This site on a DUF2946 family protein from Undibacterium poses a problem of mixed chemistry: a binder must cover exposed aromatic and aliphatic side chains while satisfying the charges and loop backbone groups among them. All structures and effects reported here come from computational prediction rather than measurement.

Target sequence: MDDIVKAAMLKWPDVPDCYGWLALDARGQWRMRDEACQRTGGAGDIIRNPALQAFIGRNYQSDEAGNWYFQNGPQRVFVELEVCPWICSLTPEGIRLHTGAALTSISAVLIDEQQRFYLTGENKLCLLDDRDTELLINCIQAESPENALEVLDIWLENPAGGSLHVRLPGQRNTLPVQFAKTTEMQAQFPYIRKPAP

Starting minibinder, 86 residues: RRFRRRVRRLFRRYVRRYLEASDEEKLRVFSPYMTLLLRLLNDDDDPEDEGFVPLAFLYMLPMRHMPDEDLEEFLEEFEEFAENAD

Structure prediction before any mutation:
């Protein structure tokens, strides 16, 4: 947490919490939702400035109830989540979270009933940016790389009846791929998608 | 330093307009200024503004929720930090 944030918190301790203005989408983009957008339920405008993205990312945290927020100086700015609190992407250097941090200890890959992919690790549930789905599929252990999609498709017909493993970039060990319903994931990793006063 | 001057001017206009507005109109004053700020920040790609950009965001969003009696002091604090941002 930045020193200027800490100083502002001490000087202005009574600033009310902010709801509805900030969102995190399924591709890890921060979005600003003005009052018209909030009324209509729109996604909001993407925050594209890199310094602002970094500022939000390094001040992003949750409360004990599972609400996620950006600590904007004296004000908690609660985040509406399209899917879940962490979004990740695959890079040549490893796994990157939407906050800019690295995810270095990974336990498993999960697939939900909508065929979204997730990584679990460091006590986090991280939705894979859908633009990296093909890259993840190509990491599936198969007799040859061109068979990876077929192996996945067969496994999805009966996930409990077989095993599926991936080897991600920068990871020495393979990881199990597991099917889980979104309700099961939220029971294990509780969070609130739409914080409210 | 045209970008920073535009942002500081935006803040002053918001505070003036908000304090002069009737209670009914105050509910709608903030949103256009926040939208304009986001457009200015998204259009700025100068790495020298790296320290200023978080400062601008840090101060603008809370202004919507601050009591009138604190708002001028909050603006003055922003102005002081903005003059010294790298």

The binder meets the target mainly through helices 2, 3 and 4. Each variant carries replacements in the binder and is compared with the parent sequence, the best design up to that point.

R64N replaces a helix 3 arginine that lies against target W21 and forms a salt bridge with target E35. The variant's predicted engagement with the target fades. The asparagine only grazes target W21 and Q75, and probably lacks the reach and charge to stand in for arginine.

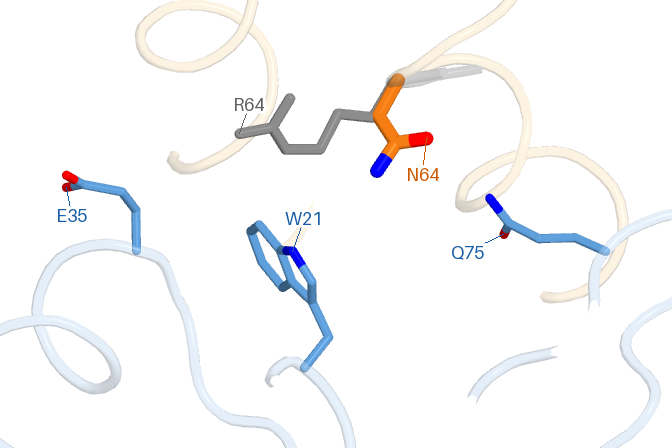
R64N near target W21, E35 and Q75, with the old side chain gray, the new one orange and target residues blue. Each close-up shows one of several predicted models, with close polar atoms joined by dashes; only those that persist from model to model count as bonds in the text.

V53Q changes a helix 3 valine nestled against target N49, A51 and L52. Given this replacement, the model expects greatly diminished binding. The variant cannot be placed reliably, though a long polar side chain may fit poorly in a space suited to valine.

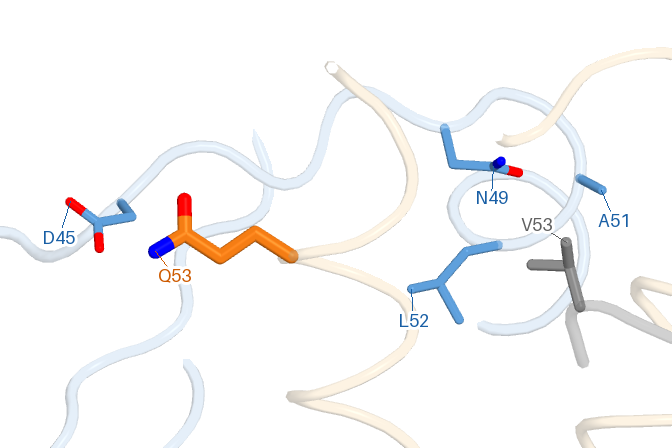
V53Q laid onto the parent pose, with target D45, N49, A51 and L52.

E50K reverses the charge of a helix 3 residue that only brushes target A51. Once it is introduced, the design becomes a tighter binder in the prediction, and E50K is carried forward. The lysine is just as peripheral, while binder P54 gains contact with target A51. A shift in electrostatics may help, but the contacts do not establish the cause.

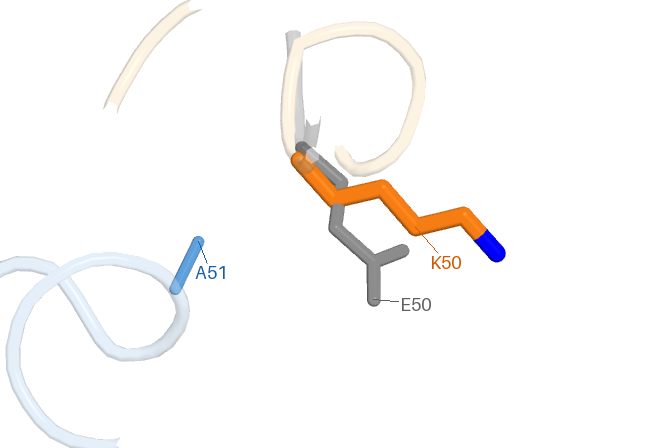
E50K beside target A51.

N42G and L61I come together. Binder N42, in helix 2, hydrogen-bonds to the backbone of target I46, R48 and N49; binder L61, in helix 3, touches target C18, W21 and V77. The computed effect is strongly unfavorable for binding. No dependable pose emerges. Glycine cannot supply those side-chain hydrogen bonds and isoleucine branches differently from leucine, so either could be responsible.

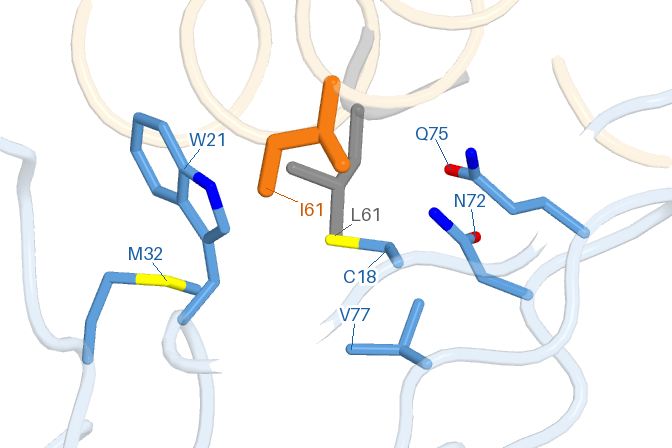
L61I with target C18, W21, M32, N72, Q75 and V77.

P62L replaces a helix 3 proline resting on target P74 and Q75. Modelled engagement fades sharply. Leucine keeps both neighbors and reaches target V15, but binder F57 loses its backbone hydrogen bond to target N72, and binder L58 leaves target F55. The larger residue may shift how the helix sits.

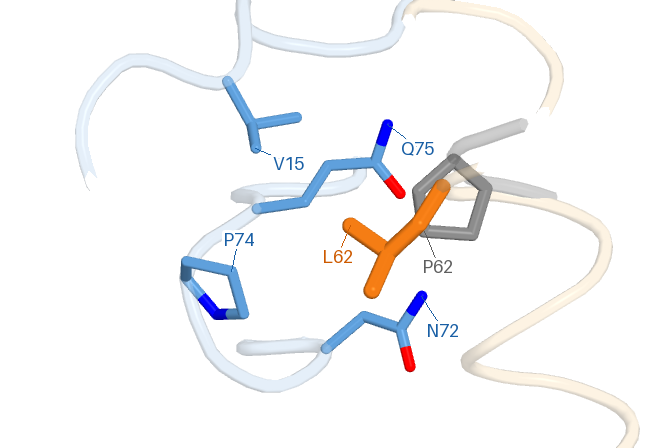
P62L with target V15, N72, P74 and Q75.

L41F alters a helix 2 residue whose backbone hydrogen-bonds to target N49. The model expects much diminished binding. Phenylalanine keeps that bond and adds packing against target N49 and L52, yet binder F57 loses its bond to target N72 and binder L61 parts from target C18. Accommodating the ring plausibly displaces helix 3.

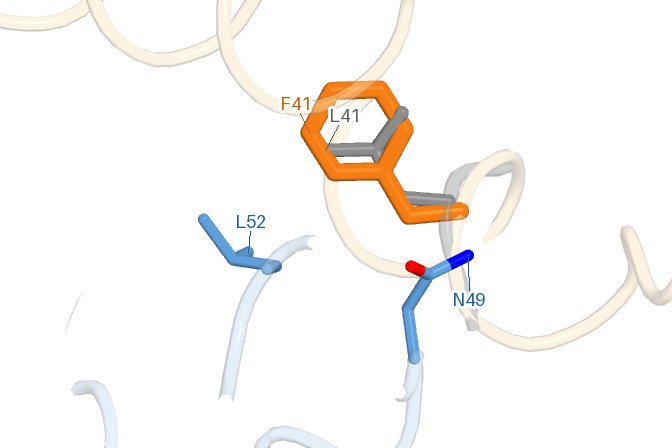
L41F with target N49 and L52.

P62I is paired with E77V. The proline contacts target P74 and Q75, while the helix 4 glutamate forms a salt bridge with target K11 and both touches and hydrogen-bonds to target W12. With these introduced, the design becomes a far weaker predicted binder. Its placement is uncertain; extra bulk at 62 and lost polar bonds at 77 are both possible causes.

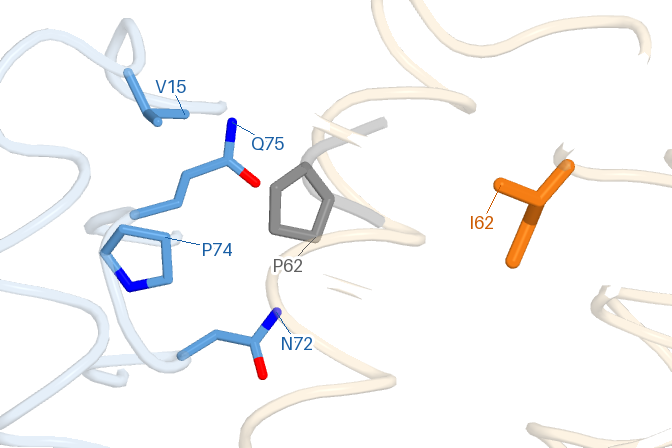
P62I laid onto the parent pose, with target V15, N72, P74 and Q75.

V53A and F57V shorten two helix 3 residues, the first touching target N49 and L52, the second target M32, L52 and F70. The predicted effect is highly unfavorable. Alanine makes only glancing contact, and the new valine retains just L52 of the ring's packing partners. Binder N42 and D44 also lose hydrogen bonds to target N49, suggesting that an underfilled hydrophobic patch loosens nearby polar contacts.

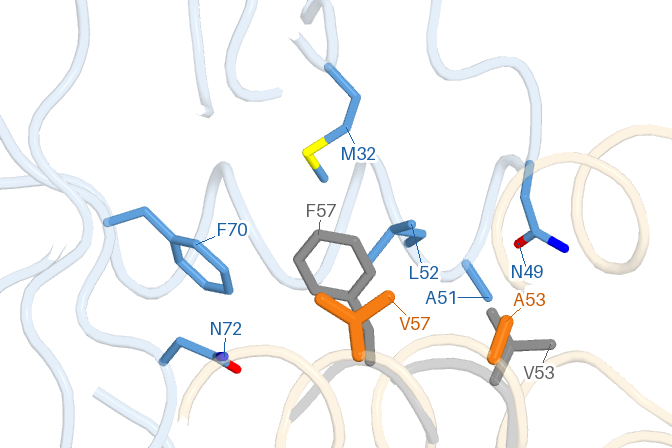
F57V and V53A with target M32, N49, A51, L52, F70 and N72.

F57M and E77K replace that same ring and the glutamate paired with target K11 and W12. Engagement is predicted to fall steeply. Methionine touches target L52 but misses M32 and F70, and the new lysine finds no lasting partner. Lost aromatic packing and a positive charge near target K11 may both contribute.

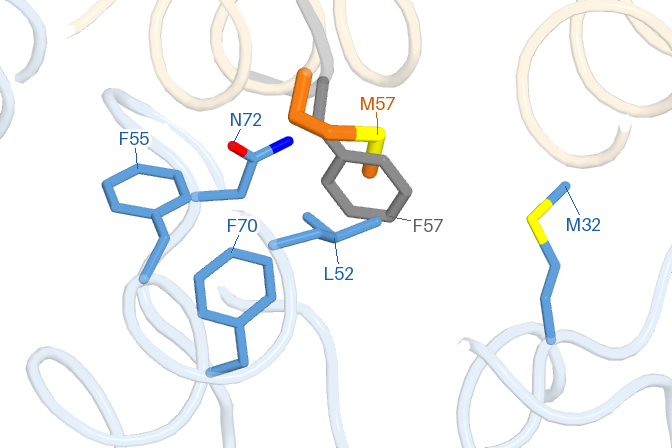
F57M with target M32, L52, F55, F70 and N72.

V53T and L58A change the valine beside target N49 and L52 and a helix 3 leucine against target I4, F55 and G73. Given both, the model expects severely diminished binding. It finds no convincing arrangement, so a possible cost of the hydroxyl at 53 cannot be separated from that of lost volume at 58.

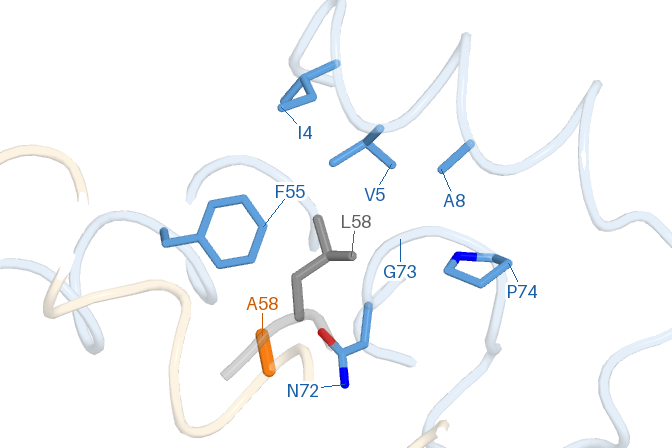
L58A with target I4, V5, A8, F55, N72, G73 and P74.

L38M, at a helix 2 leucine contacting target M32 and I47, is combined with P62I, at the proline beside target P74 and Q75. The design becomes a much weaker binder in the model. Its contacts cannot be read with confidence. Every variant lacking P62 fares poorly, so methionine need not be the cause.

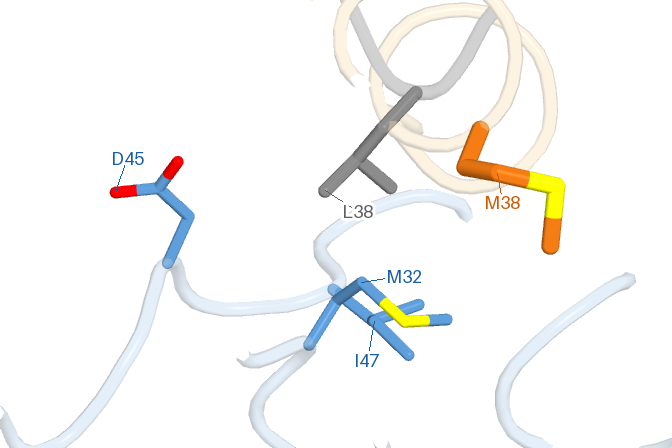
L38M laid onto the parent pose, with target M32, D45 and I47.

E77I alone replaces the glutamate bonded to target K11 and W12. The computed effect on binding is very unfavorable. Isoleucine still lies against W12 but forms neither polar bond, and the salt bridge from binder R64 to target E35 also disappears. Hydrophobic contact alone appears insufficient here.

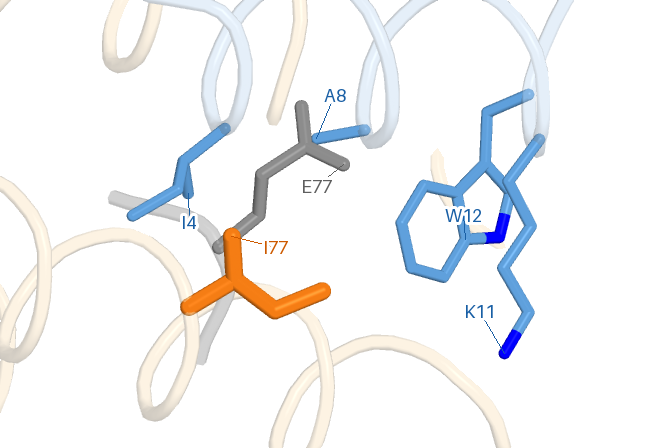
E77I with target I4, A8, K11 and W12.

L58Q and F81R replace the leucine against target I4, F55 and G73 and a helix 4 phenylalanine that skims target I4. Predicted engagement intensifies, and both join E50K in the parent sequence. Glutamine keeps target F55 and G73 but gives up I4, which the arginine only skims. Backbone bonds from binder positions 57 and 58 to target N72 are lost, as is the salt bridge from binder E73 to target K11. The contacts do not explain the gain, and neither replacement can be credited alone.

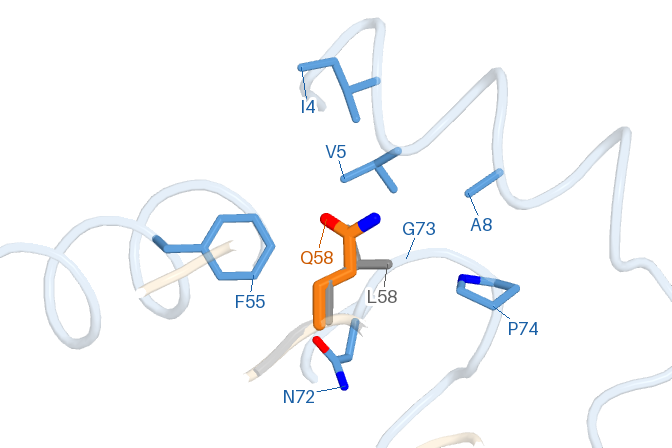
L58Q with target I4, V5, A8, F55, N72, G73 and P74.

L61E and R64K alter the leucine against target C18, W21 and V77 and the arginine spanning target W21 and E35. The model expects binding to be greatly diminished. No reliable pose results. Burying a carboxylate among nonpolar residues is a likely cost, although lysine may also substitute imperfectly for arginine.

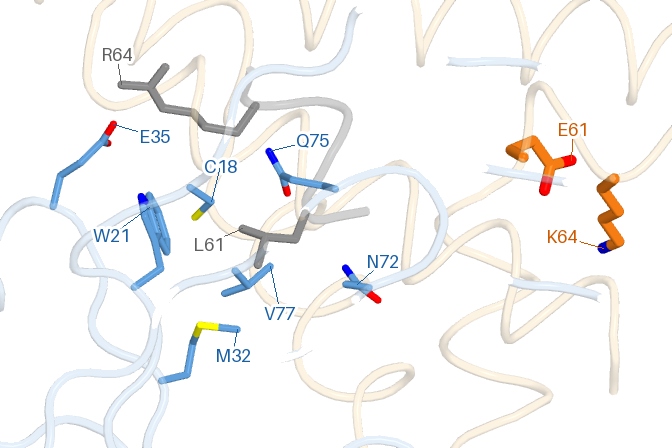
L61E and R64K laid onto the parent pose, with target C18, W21, M32, E35, N72, Q75 and V77.

L55Q changes a helix 3 leucine with no persistent target contact, and the accompanying M66F changes a loop methionine touching target W12 and V15. Together they make a far weaker predicted binder. Glutamine reaches target I4 and phenylalanine keeps both neighbors, but binder R64 loses its salt bridge to target E35 and binder H65 leaves target C18. The end of helix 3 may be displaced.

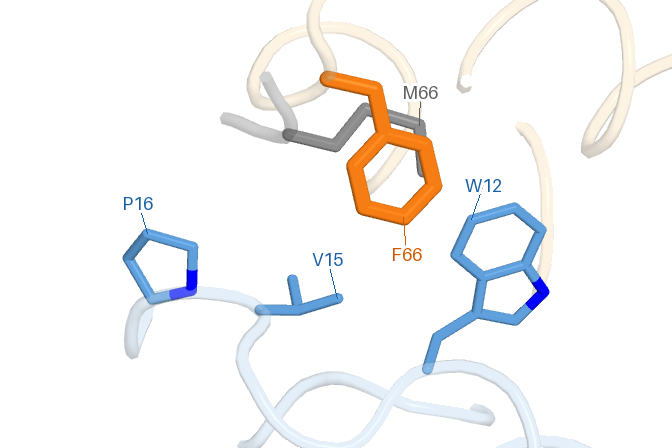
M66F with target W12, V15 and P16.

L41I, at the residue whose backbone bonds to target N49, comes with E83R, at a helix 4 position lacking stable target contact. The predicted effect is roughly neutral, and neither is retained. Isoleucine keeps the bond and adds contact with target N49 and L52, while the arginine remains unengaged. Position 41 seems to accommodate an aliphatic side chain more readily than a ring.

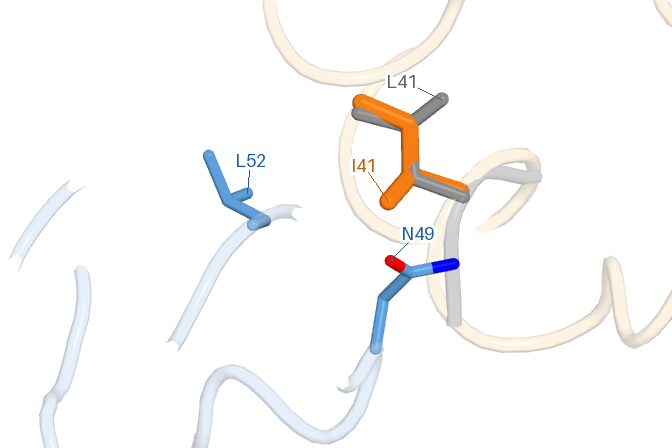
L41I with target N49 and L52.

D70E lengthens a helix 4 aspartate lying against target W12. Modelled engagement remains about steady, and the parent sequence stands. Glutamate preserves that contact, and its approach to the like charge of target D14 apparently carries little net cost.

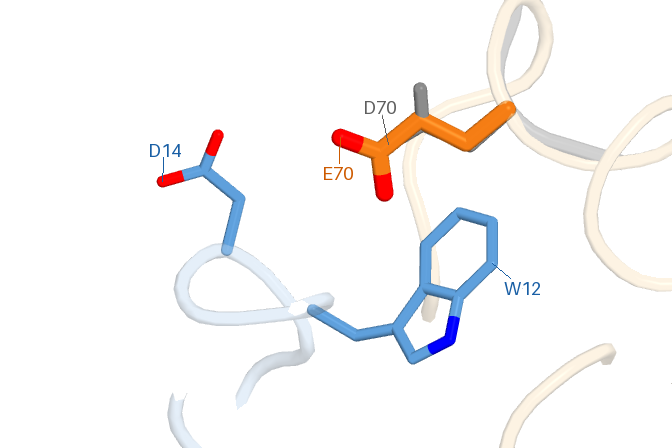
D70E with target W12 and D14.

L55Q alone revisits the leucine without a steady target partner. Given this replacement, the model expects diminished binding. Glutamine likewise makes no lasting contact, and binder R64 loses its packing against target W21, so the leucine may act indirectly by supporting the binder's fold. The drop is smaller than with M66F included, suggesting that M66F adds a penalty in that pair.

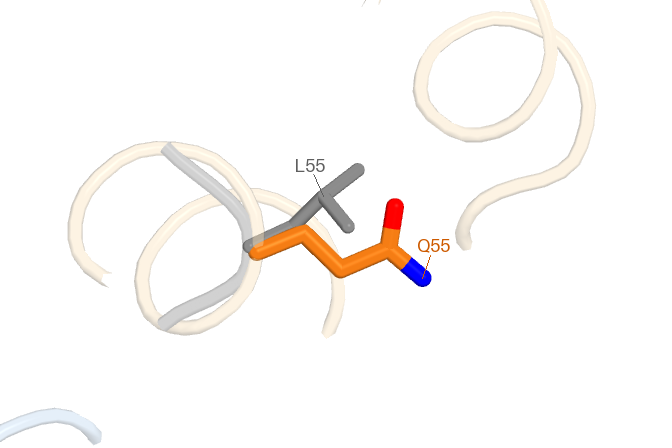
L55Q in the binder.

The best design overall carries E50K, L58Q and F81R, and is predicted to bind far better than the starting design.

Final sequence: RRFRRRVRRLFRRYVRRYLEASDEEKLRVFSPYMTLLLRLLNDDDDPEDKGFVPLAFQYMLPMRHMPDEDLEEFLEEFEERAENAD

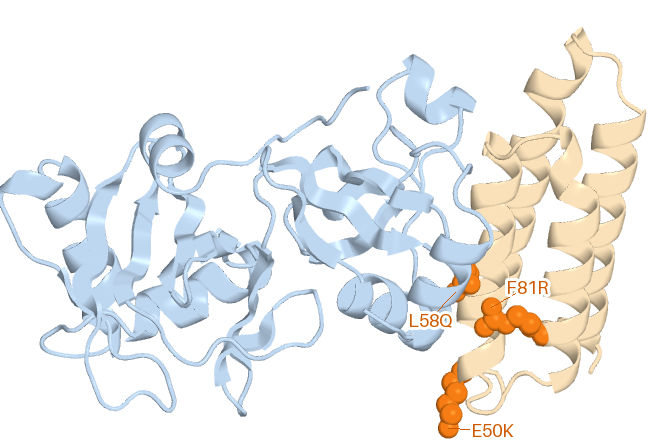
The final complex, with the target pale blue, the binder pale orange and side chains that differ from the start as orange spheres.

The predictions favor a closely fitted nonpolar center on helix 3: a compact valine at 53 beside target N49, an aromatic ring at 57 over target M32, L52 and F70, and proline at 62 against target P74 and Q75. Binder leucines at 38 and 61 complete the packing, although these, like F57, are tested only in paired replacements. Around this center, the favored designs keep specific polar partners: binder N42 for the backbone of target I46, R48 and N49, binder R64 for target W21 and E35, and binder E77 for target K11 and W12.

The predictions also favor lysine at binder position 50, leucine at 55, and glutamine at 58 together with arginine at 81. They disfavor a ring at 41 and possibly at 66, a long polar residue at 53, bulkier residues at 62, and loss of the charged side chains at 64 and 77. An added local contact is no guarantee of better predicted binding when contacts elsewhere give way.